# Designing a minibinder against an ACT domain-containing protein

Our target is an ACT domain-containing protein from Lactobacillaceae, and the sequence we use may be just one domain of it. The site is made of a helix, a beta strand beside it, and the loops that adjoin them.

Here is the target: MNNYYVVDKSLLPESFSRVIEARKLLSTGKVKNVSEAVKKVGISRASYYKYKDFVYESENNKQRKAVISFLLNHRSGILSEVLNGISKTNANILTINQNIPINNMANVVISLDINNMNISVNEMMNRIRQFKDTSKVRLITIE

And here is the starting binder, 64 residues long: DLRRIRSVRIEVRARVGEAADLAEEVQERLARATGAPWSLTITRRPGPGDRPPYTYVIEFRRAQ

Here is the predicted structure of the unmutated complex.
Amino acid sequence: MNNYYVVDKSLLPESFSRVIEARKLLSTGKVKNVSEAVKKVGISRASYYKYKDFVYESENNKQRKAVISFLLNHRSGILSEVLNGISKTNANILTINQNIPINNMANVVISLDINNMNISVNEMMNRIRQFKDTSKVRLITIE
Amino acid sequence: DLRRIRSVRIEVRARVGEAADLAEEVQERLARATGAPWSLTITRRPGPGDRPPYTYVIEFRRAQ
Repeated sequence: MNNYYVVDKSLLPESFSRVIEARKLLSTGKVKNVSEAVKKVGISRASYYKYKDFVYESENNKQRKAVISFLLNHRSGILSEVLNGISKTNANILTINQNIPINNMANVVISLDINNMNISVNEMMNRIRQFKDTSKVRLITIE
Repeated sequence: DLRRIRSVRIEVRARVGEAADLAEEVQERLARATGAPWSLTITRRPGPGDRPPYTYVIEFRRAQ
């Protein structure tokens, strides 16, 4: 069994991504043969066979997620301001749940894809704490 | 008759801040029309490409 390295794909030839794509098309039945697969992805048949047994997509590519919660003083525009601030961190906002307000305070729970964040989750949470109308900012889970 | 409605669902293609602004506006109008508070949920659906603007599903539920 050969040992493999895990390498960021930006450091690899583009053709490696196309070999992986061609292999997926074949395995999922979207094309019927190698000729169709390589034509669709834009590589030669020779390149496909040269690399197909050596280049793999990492199985350990975890989708990193975080779930945060905070209390929000329920006023016009504050939720939008917080979400825009989160978007600037390059986190992908998946779900926002704002519960029924009680005494003008609403619990907000946000789920995030954090794979591409440009700052730490802690720094993002500190930015959320800087809003005048937020409190009790908590990290519920991080994976 | 809005007073009988217990949930509302809308979809919008927008930036997340715009979706939130719309959600808050609709929530306020529902509260005024029904005399009851409403919760909201905003869920992102993939749109064309992996970039904003995205499609958001906004769901509103009336307090029990």

The binder's first helix lies against the target's helix around Leu79, Ser80 and Leu83. Its second strand pairs with the target's strand through backbone hydrogen bonds to Leu94, Ile96 and Gln98. All structures and binding effects here are computed predictions; none is measured.

We compare each mutant with the parent sequence, meaning the best design so far. Mutations are always in the binder.

1. We begin with Ala20→Tyr, in the binder's helix, where alanine rests against the target's Leu79 and Ser80. Computed binding goes down, and we keep alanine. The mutant has no reliable predicted placement, so we can only infer that a large ring is hard to fit where the helices come so close.

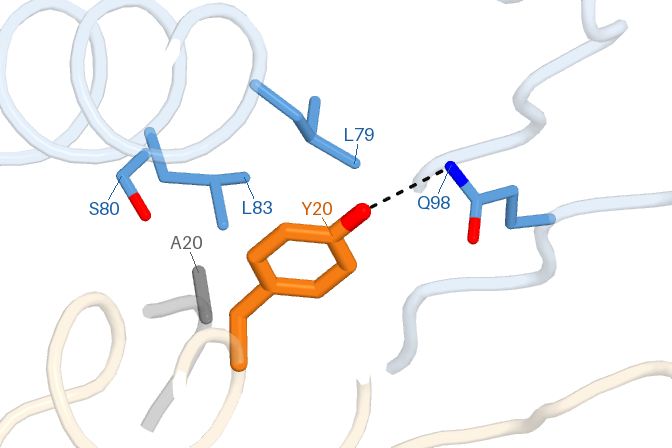
Ala20→Tyr near Leu79, Ser80, Leu83 and Gln98, with the old side chain in gray, the new one in orange and these target residues in blue. These views use one predicted model apiece and draw its polar contacts as dashes; only those that persist from model to model count as bonds in the text.

2. Next comes Val16→His + Glu24→Lys, both in the helix. Val16 touches the target's Leu83 and Ile93, while Glu24 hydrogen-bonds to the backbone of its Gly77 and Leu79. Computed binding goes down sharply, and neither mutation is kept. No trustworthy complex emerges. Histidine brings polarity to a greasy patch, and lysine cannot accept hydrogen bonds as glutamate does, so either could be responsible.

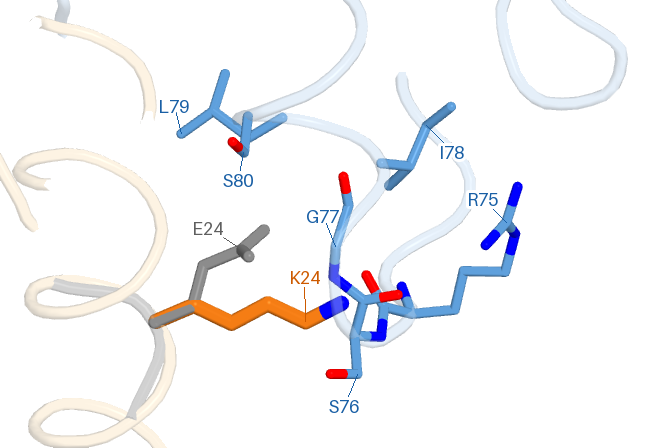
Glu24→Lys, laid onto the parent's pose, beside the target's Arg75 through Ser80.

3. Trp38→Tyr changes a residue in the binder's second strand that only grazes the target's Ile100 and Pro101. The result is a large drop in computed binding, so tryptophan stays. The mutant's position on the target is uncertain, and such light contacts do not explain the loss. Perhaps tryptophan supports the binder's own fold.

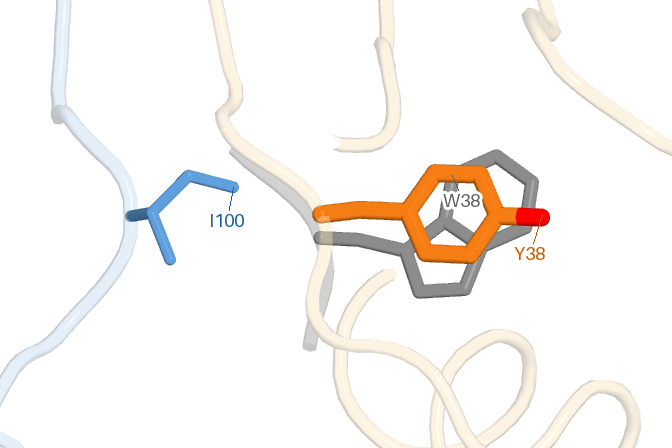
Trp38→Tyr beside the target's Ile100.

4. Further along that strand we have Thr41→Asp + Arg44→His. Thr41 hydrogen-bonds to the target's Asn97, and Arg44 pairs with its Leu94, backbone to backbone. Computed binding goes down, and the parent sequence stands. Yet those bonds survive, both new residues pack against the same partners, and His44 adds a hydrogen bond to the target's Asn92. The contacts leave the decline unexplained. Aspartate's poor fit to beta strands is one possibility, though we cannot separate the mutations.

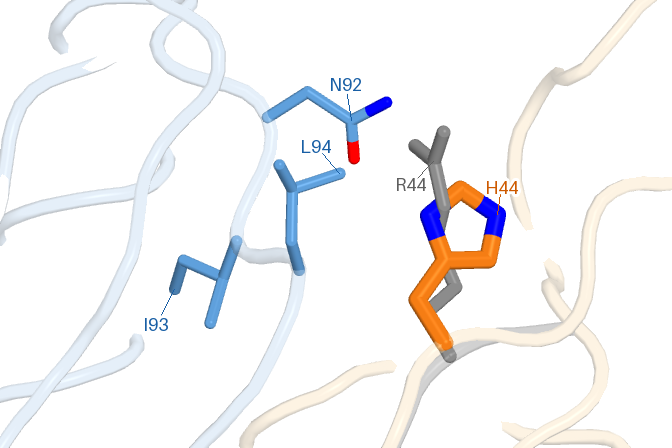
Arg44→His with the target's Asn92, Ile93 and Leu94.

5. Gly17→Ala adds a methyl group in the helix, where glycine's backbone hydrogen-bonds to the target's Ser80 and Asn84. Computed binding is about the same, and we stay with glycine. Alanine keeps the bond to Ser80 and packs against it, but loses the bond to Asn84, which may amount to an even trade.

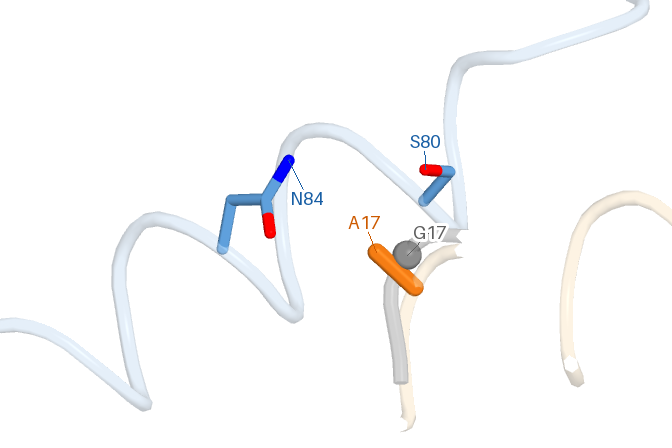
Gly17→Ala facing the target's Ser80 and Asn84.

6. Now consider Ile42→Leu. This strand residue both packs against the target's Ile96 and shares a backbone hydrogen bond with it. The swap sends computed binding down and is set aside. Leucine preserves those interactions, but the binder's Ala20 loses contact with the target's Leu79. Moving the side chain's branch point may alter the fit, and leucine is also less inclined than isoleucine to form a strand.

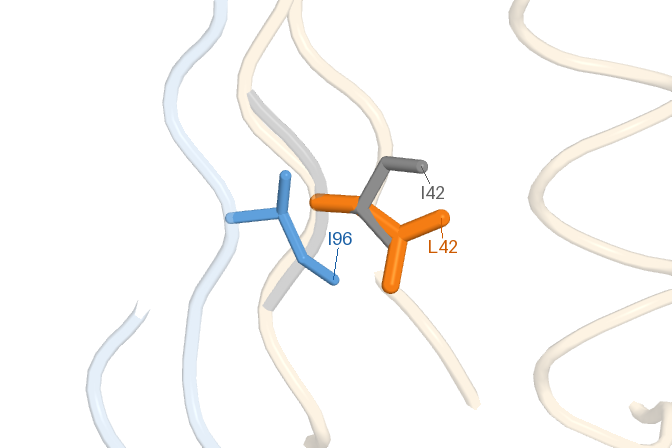
Ile42→Leu against the target's Ile96.

7. Ala20→Leu + Gln27→Val takes us back to the helix. Ala20 sits on the target's Leu79 and Ser80, and Gln27 hydrogen-bonds to its His74 and Gln98. Computed binding falls a long way, and we keep neither change. There is no dependable model of this complex. Leucine may crowd the target's helix, and valine's side chain cannot form hydrogen bonds, but the share of each is unknown.

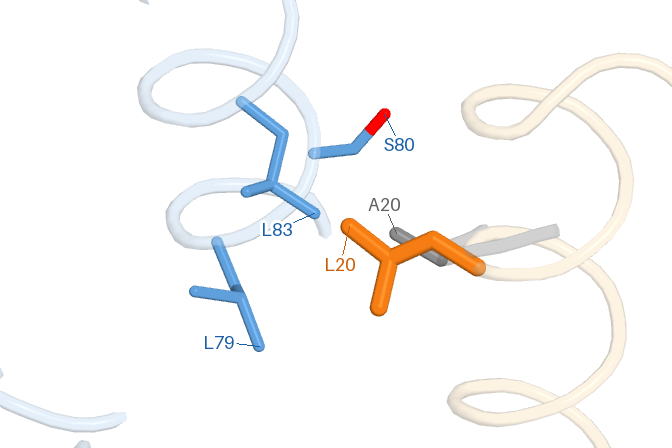
Ala20→Leu near the target's Leu79, Ser80 and Leu83.

8. Val16→Tyr replaces the helix residue that nestles against the target's Leu83 and Ile93. Computed binding goes down steeply, so valine remains. The mutant cannot be placed on the target with confidence. A reasonable inference is that this hydrophobic patch suits a compact aliphatic group better than a ring with polar atoms, which would also fit the histidine in mutant 2.

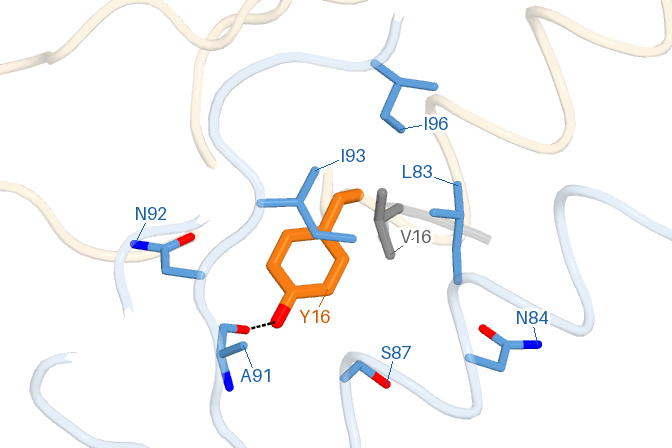
Val16→Tyr among target residues including Leu83, Ser87, Ile93 and Ile96.

9. With Ala20→Arg + Leu40→Phe, helix and strand change together. Ala20 contacts the target's Leu79 and Ser80, while Leu40 lies against its Gln98 and pairs with that residue's backbone. Computed binding ends up far below that of the parent sequence, which we retain. No clear binding arrangement is predicted. The earlier results at position 20 cast suspicion on the long, charged arginine, but this pair cannot tell us what phenylalanine does alone.

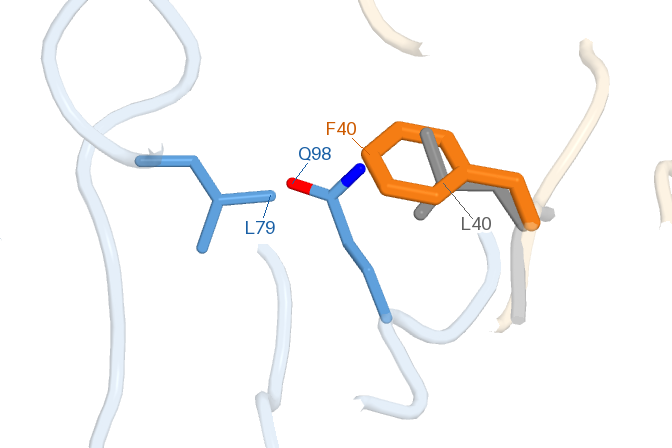
Leu40→Phe, laid onto the parent's pose, with the target's Leu79 and Gln98.

10. Ala20→Pro alters that same helix contact with the target's Leu79 and Ser80. Computed binding goes down heavily, and alanine stays. Again the placement is unreliable. Proline is fairly small, but it lacks the backbone amide hydrogen that a helix uses, so it probably distorts this part of the binder.

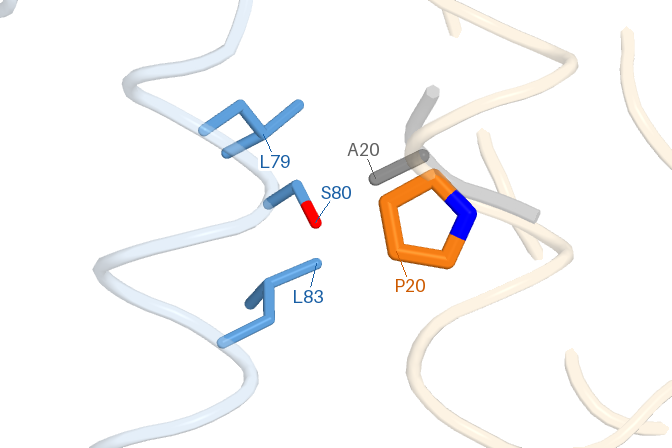
Ala20→Pro beside the target's Leu79, Ser80 and Leu83.

11. Glu24→Trp exchanges the helix glutamate that hydrogen-bonds to the target's backbone at Gly77 and Leu79. Computed binding goes up, and this mutant becomes the parent sequence. Tryptophan lies against the target's Leu72, His74, Arg75, Ser76, Ile78, Leu79 and Gln98, and hydrogen-bonds to Gln98. Covering this loop and its surroundings with a broad ring apparently outweighs losing both glutamate's bonds and the contact between the binder's Ser39 and the target's Ile100.

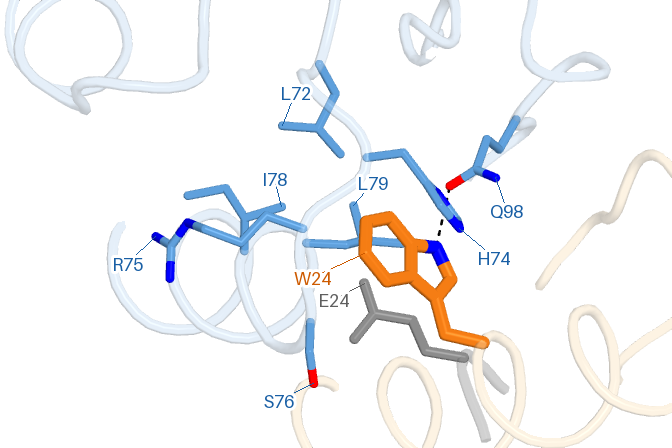
Glu24→Trp with the target's Leu72, His74, Arg75, Ser76, Ile78, Leu79 and Gln98.

12. Asp50→Asn removes a charge from a binder loop, at a residue with no consistent target contact. Computed binding holds about level, and the mutation is not carried forward. Asparagine just brushes the target's Asn92, while the binder's Arg44 loses a hydrogen bond to that residue. The position seems too peripheral for this swap to matter much.

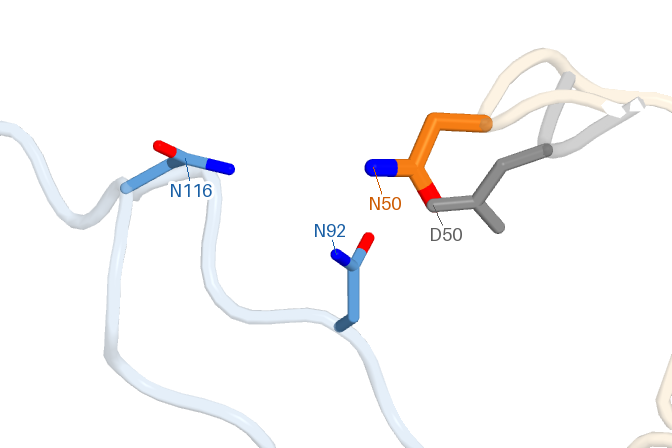
Asp50→Asn with the target's Asn92 and Asn116.

13. Val16→Ile adds a carbon to the helix side chain that meets the target's Leu83 and Ile93. We see essentially no change in computed binding, and keep valine. Isoleucine touches the same partners, suggesting that the patch tolerates a slightly larger aliphatic group without rewarding it.

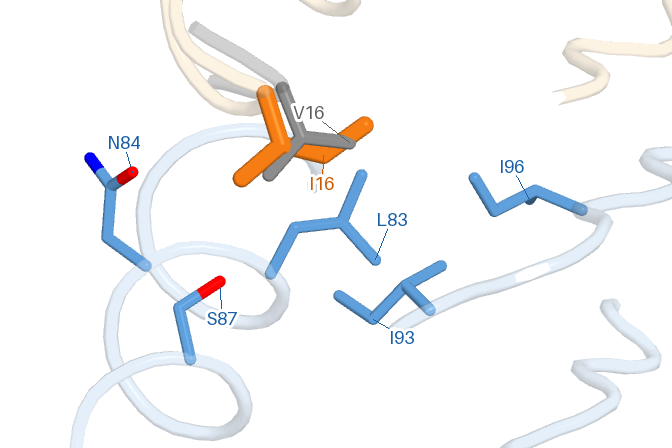
Val16→Ile among the target's Leu83, Asn84, Ser87, Ile93 and Ile96.

14. Near the binder's end, Ala63→Ser changes a loop residue that leans on the target's Ile100. Computed binding hardly moves, so the parent sequence stays. Serine makes only glancing contact with Ile100, and the binder's Gln27 recovers a hydrogen bond to the target's His74 that the starting design has. These shifts may cancel, or both may be minor.

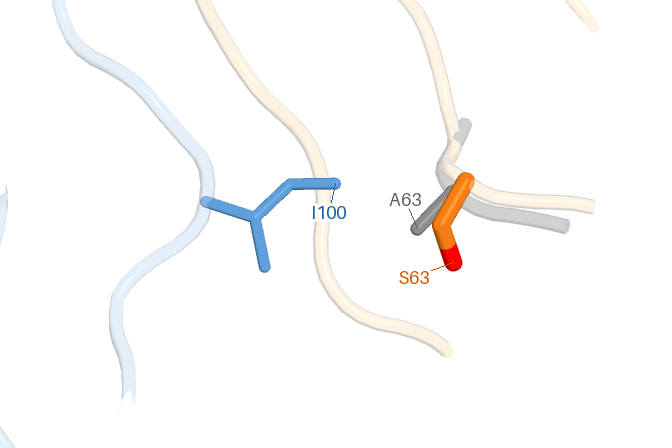
Ala63→Ser next to the target's Ile100.

15. Ile42→Leu comes up again, now with Trp24 in the binder. As before, isoleucine meets the target's Ile96 through packing and backbone pairing. Computed binding goes down, and isoleucine is retained. Leucine makes the same contacts, so they offer no explanation. Seeing the loss in two backgrounds does strengthen the idea that isoleucine's shape, branched close to the backbone, suits this strand.

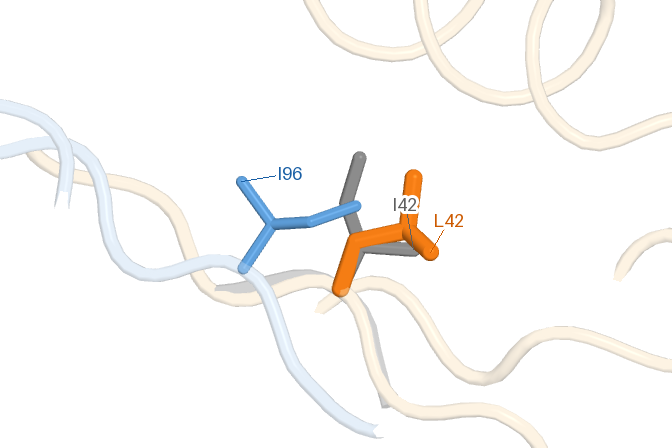
Ile42→Leu alongside the target's Ile96.

16. Leu40→Pro changes the strand residue that rests on the target's Gln98 and bonds to its backbone. Down goes computed binding, by a wide margin, and proline is discarded. Packing and a backbone bond with Gln98 persist, and the binder's Ser39 gains a bond to that backbone, but its Ala20 loses touch with the target's Ser80. Proline can accept a backbone hydrogen bond but cannot donate one, so it likely strains the pairing and shifts the binder.

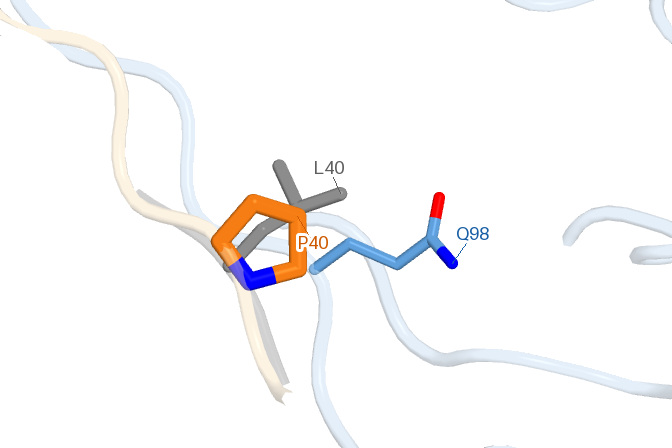
Leu40→Pro opposite the target's Gln98.

17. Leu40→Phe replaces the same leucine, with its packing and backbone bond to the target's Gln98. Computed binding goes up, and Phe40 joins Trp24 in the parent sequence. Phenylalanine keeps the Gln98 interactions and also reaches the target's Leu79, while the binder's Glu28 gains a hydrogen bond to the target's His74. The ring probably fills hydrophobic space that leucine leaves open. This points further toward arginine as the trouble in mutant 9, although the background differs.

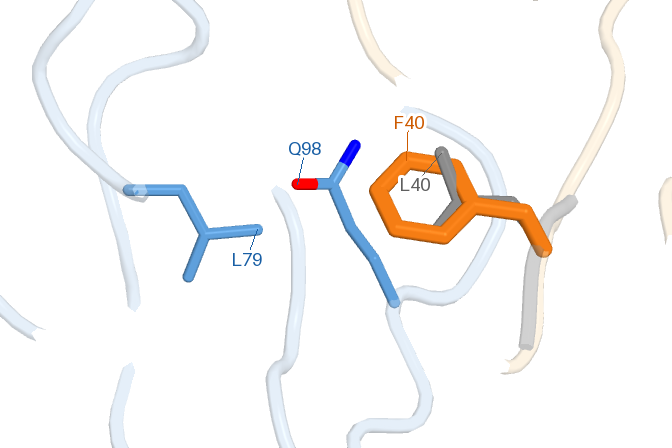
Leu40→Phe with the target's Leu79 and Gln98.

18. Now take Trp24→Phe + Arg44→Gln. In the current parent sequence, Trp24 lies along the target's His74, Arg75 and Ser76, and Arg44 pairs with the backbone of its Leu94. This mutant takes computed binding up, and both mutations are carried forward. Phe24 covers the same loop residues. Gln44 keeps the backbone pairing, packs against Leu94, and hydrogen-bonds to the target's Asn92 and the backbone of Ile93. The binder's Asp21 also regains its bond to the target's Ser80. Glutamine's amide, both donor and acceptor, plausibly suits this strand edge, but neither mutation is tested alone.

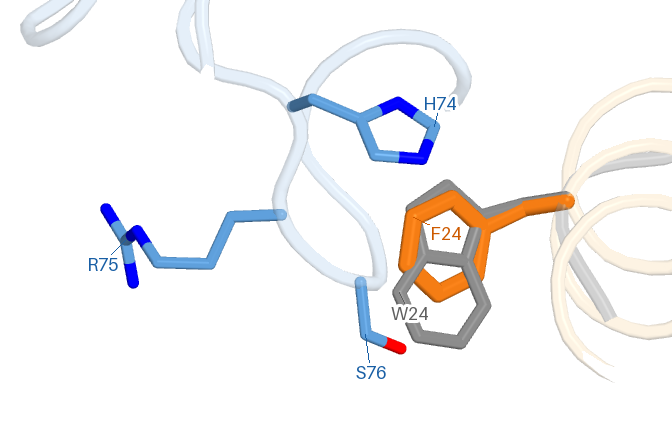
Trp24→Phe beside the target's His74, Arg75 and Ser76.

19. Ala20→Pro + Tyr54→Val combines changes in the helix and the third strand. Ala20 sits against the target's Leu79 and Ser80, and Tyr54 only skims its Asn92. Computed binding goes down greatly, and neither is adopted. Val54 has no lasting target contact. Pro20 keeps alanine's partners and adds Leu83, but the binder's Val16 comes away from the target's Leu83 and Ile93, and its Asp21 loses the bond to Ser80. That suggests a disturbed helix, in line with mutant 10, though losing tyrosine may contribute.

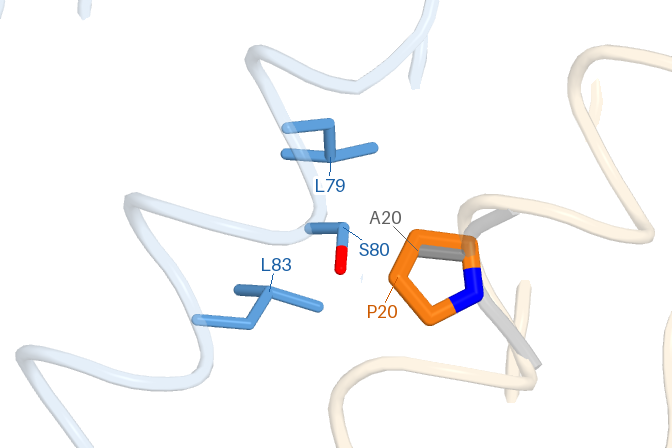
Ala20→Pro with the target's Leu79, Ser80 and Leu83.

The best design overall is mutant 18, which differs from the start by Glu24→Phe + Leu40→Phe + Arg44→Gln. Its computed binding is far above that of the starting design, and its interface is predicted with confidence.

Here is its sequence: DLRRIRSVRIEVRARVGEAADLAFEVQERLARATGAPWSFTITQRPGPGDRPPYTYVIEFRRAQ

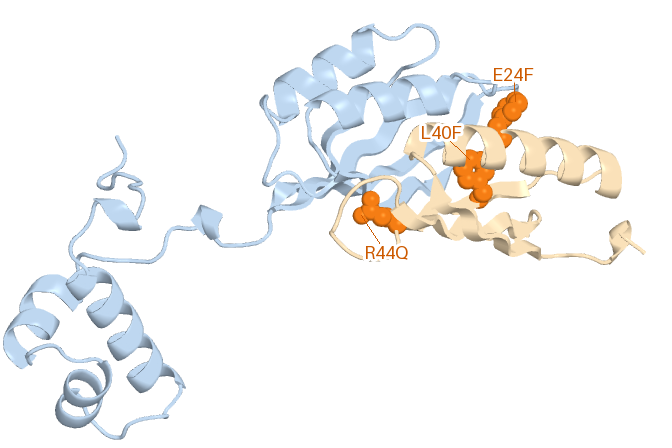
The whole final complex, with the target in pale blue, the binder in pale orange and the side chains that differ from the start as orange spheres.

So what does this target want from a binder? The predictions favor a regular strand whose positions 40, 42 and 44 pair with the backbone of the target's Gln98, Ile96 and Leu94. They prefer phenylalanine at 40, where it reaches the target's Leu79, and isoleucine over leucine at 42. Glutamine at 44 offers additional hydrogen bonds, though its predicted benefit is seen only together with Phe24.

On the binder's helix, they favor valine or isoleucine at 16, a small alanine at 20, and an aromatic ring at 24 against the target's loop from His74 to Ser76. Around these, the binder's polar Asp21, Gln27 and Glu28 supply hydrogen bonds. The predictions argue against bulk at 20, a polar ring at 16, and proline at 20 or 40. They also favor leaving the binder's Trp38 in place, however little of the target it touches.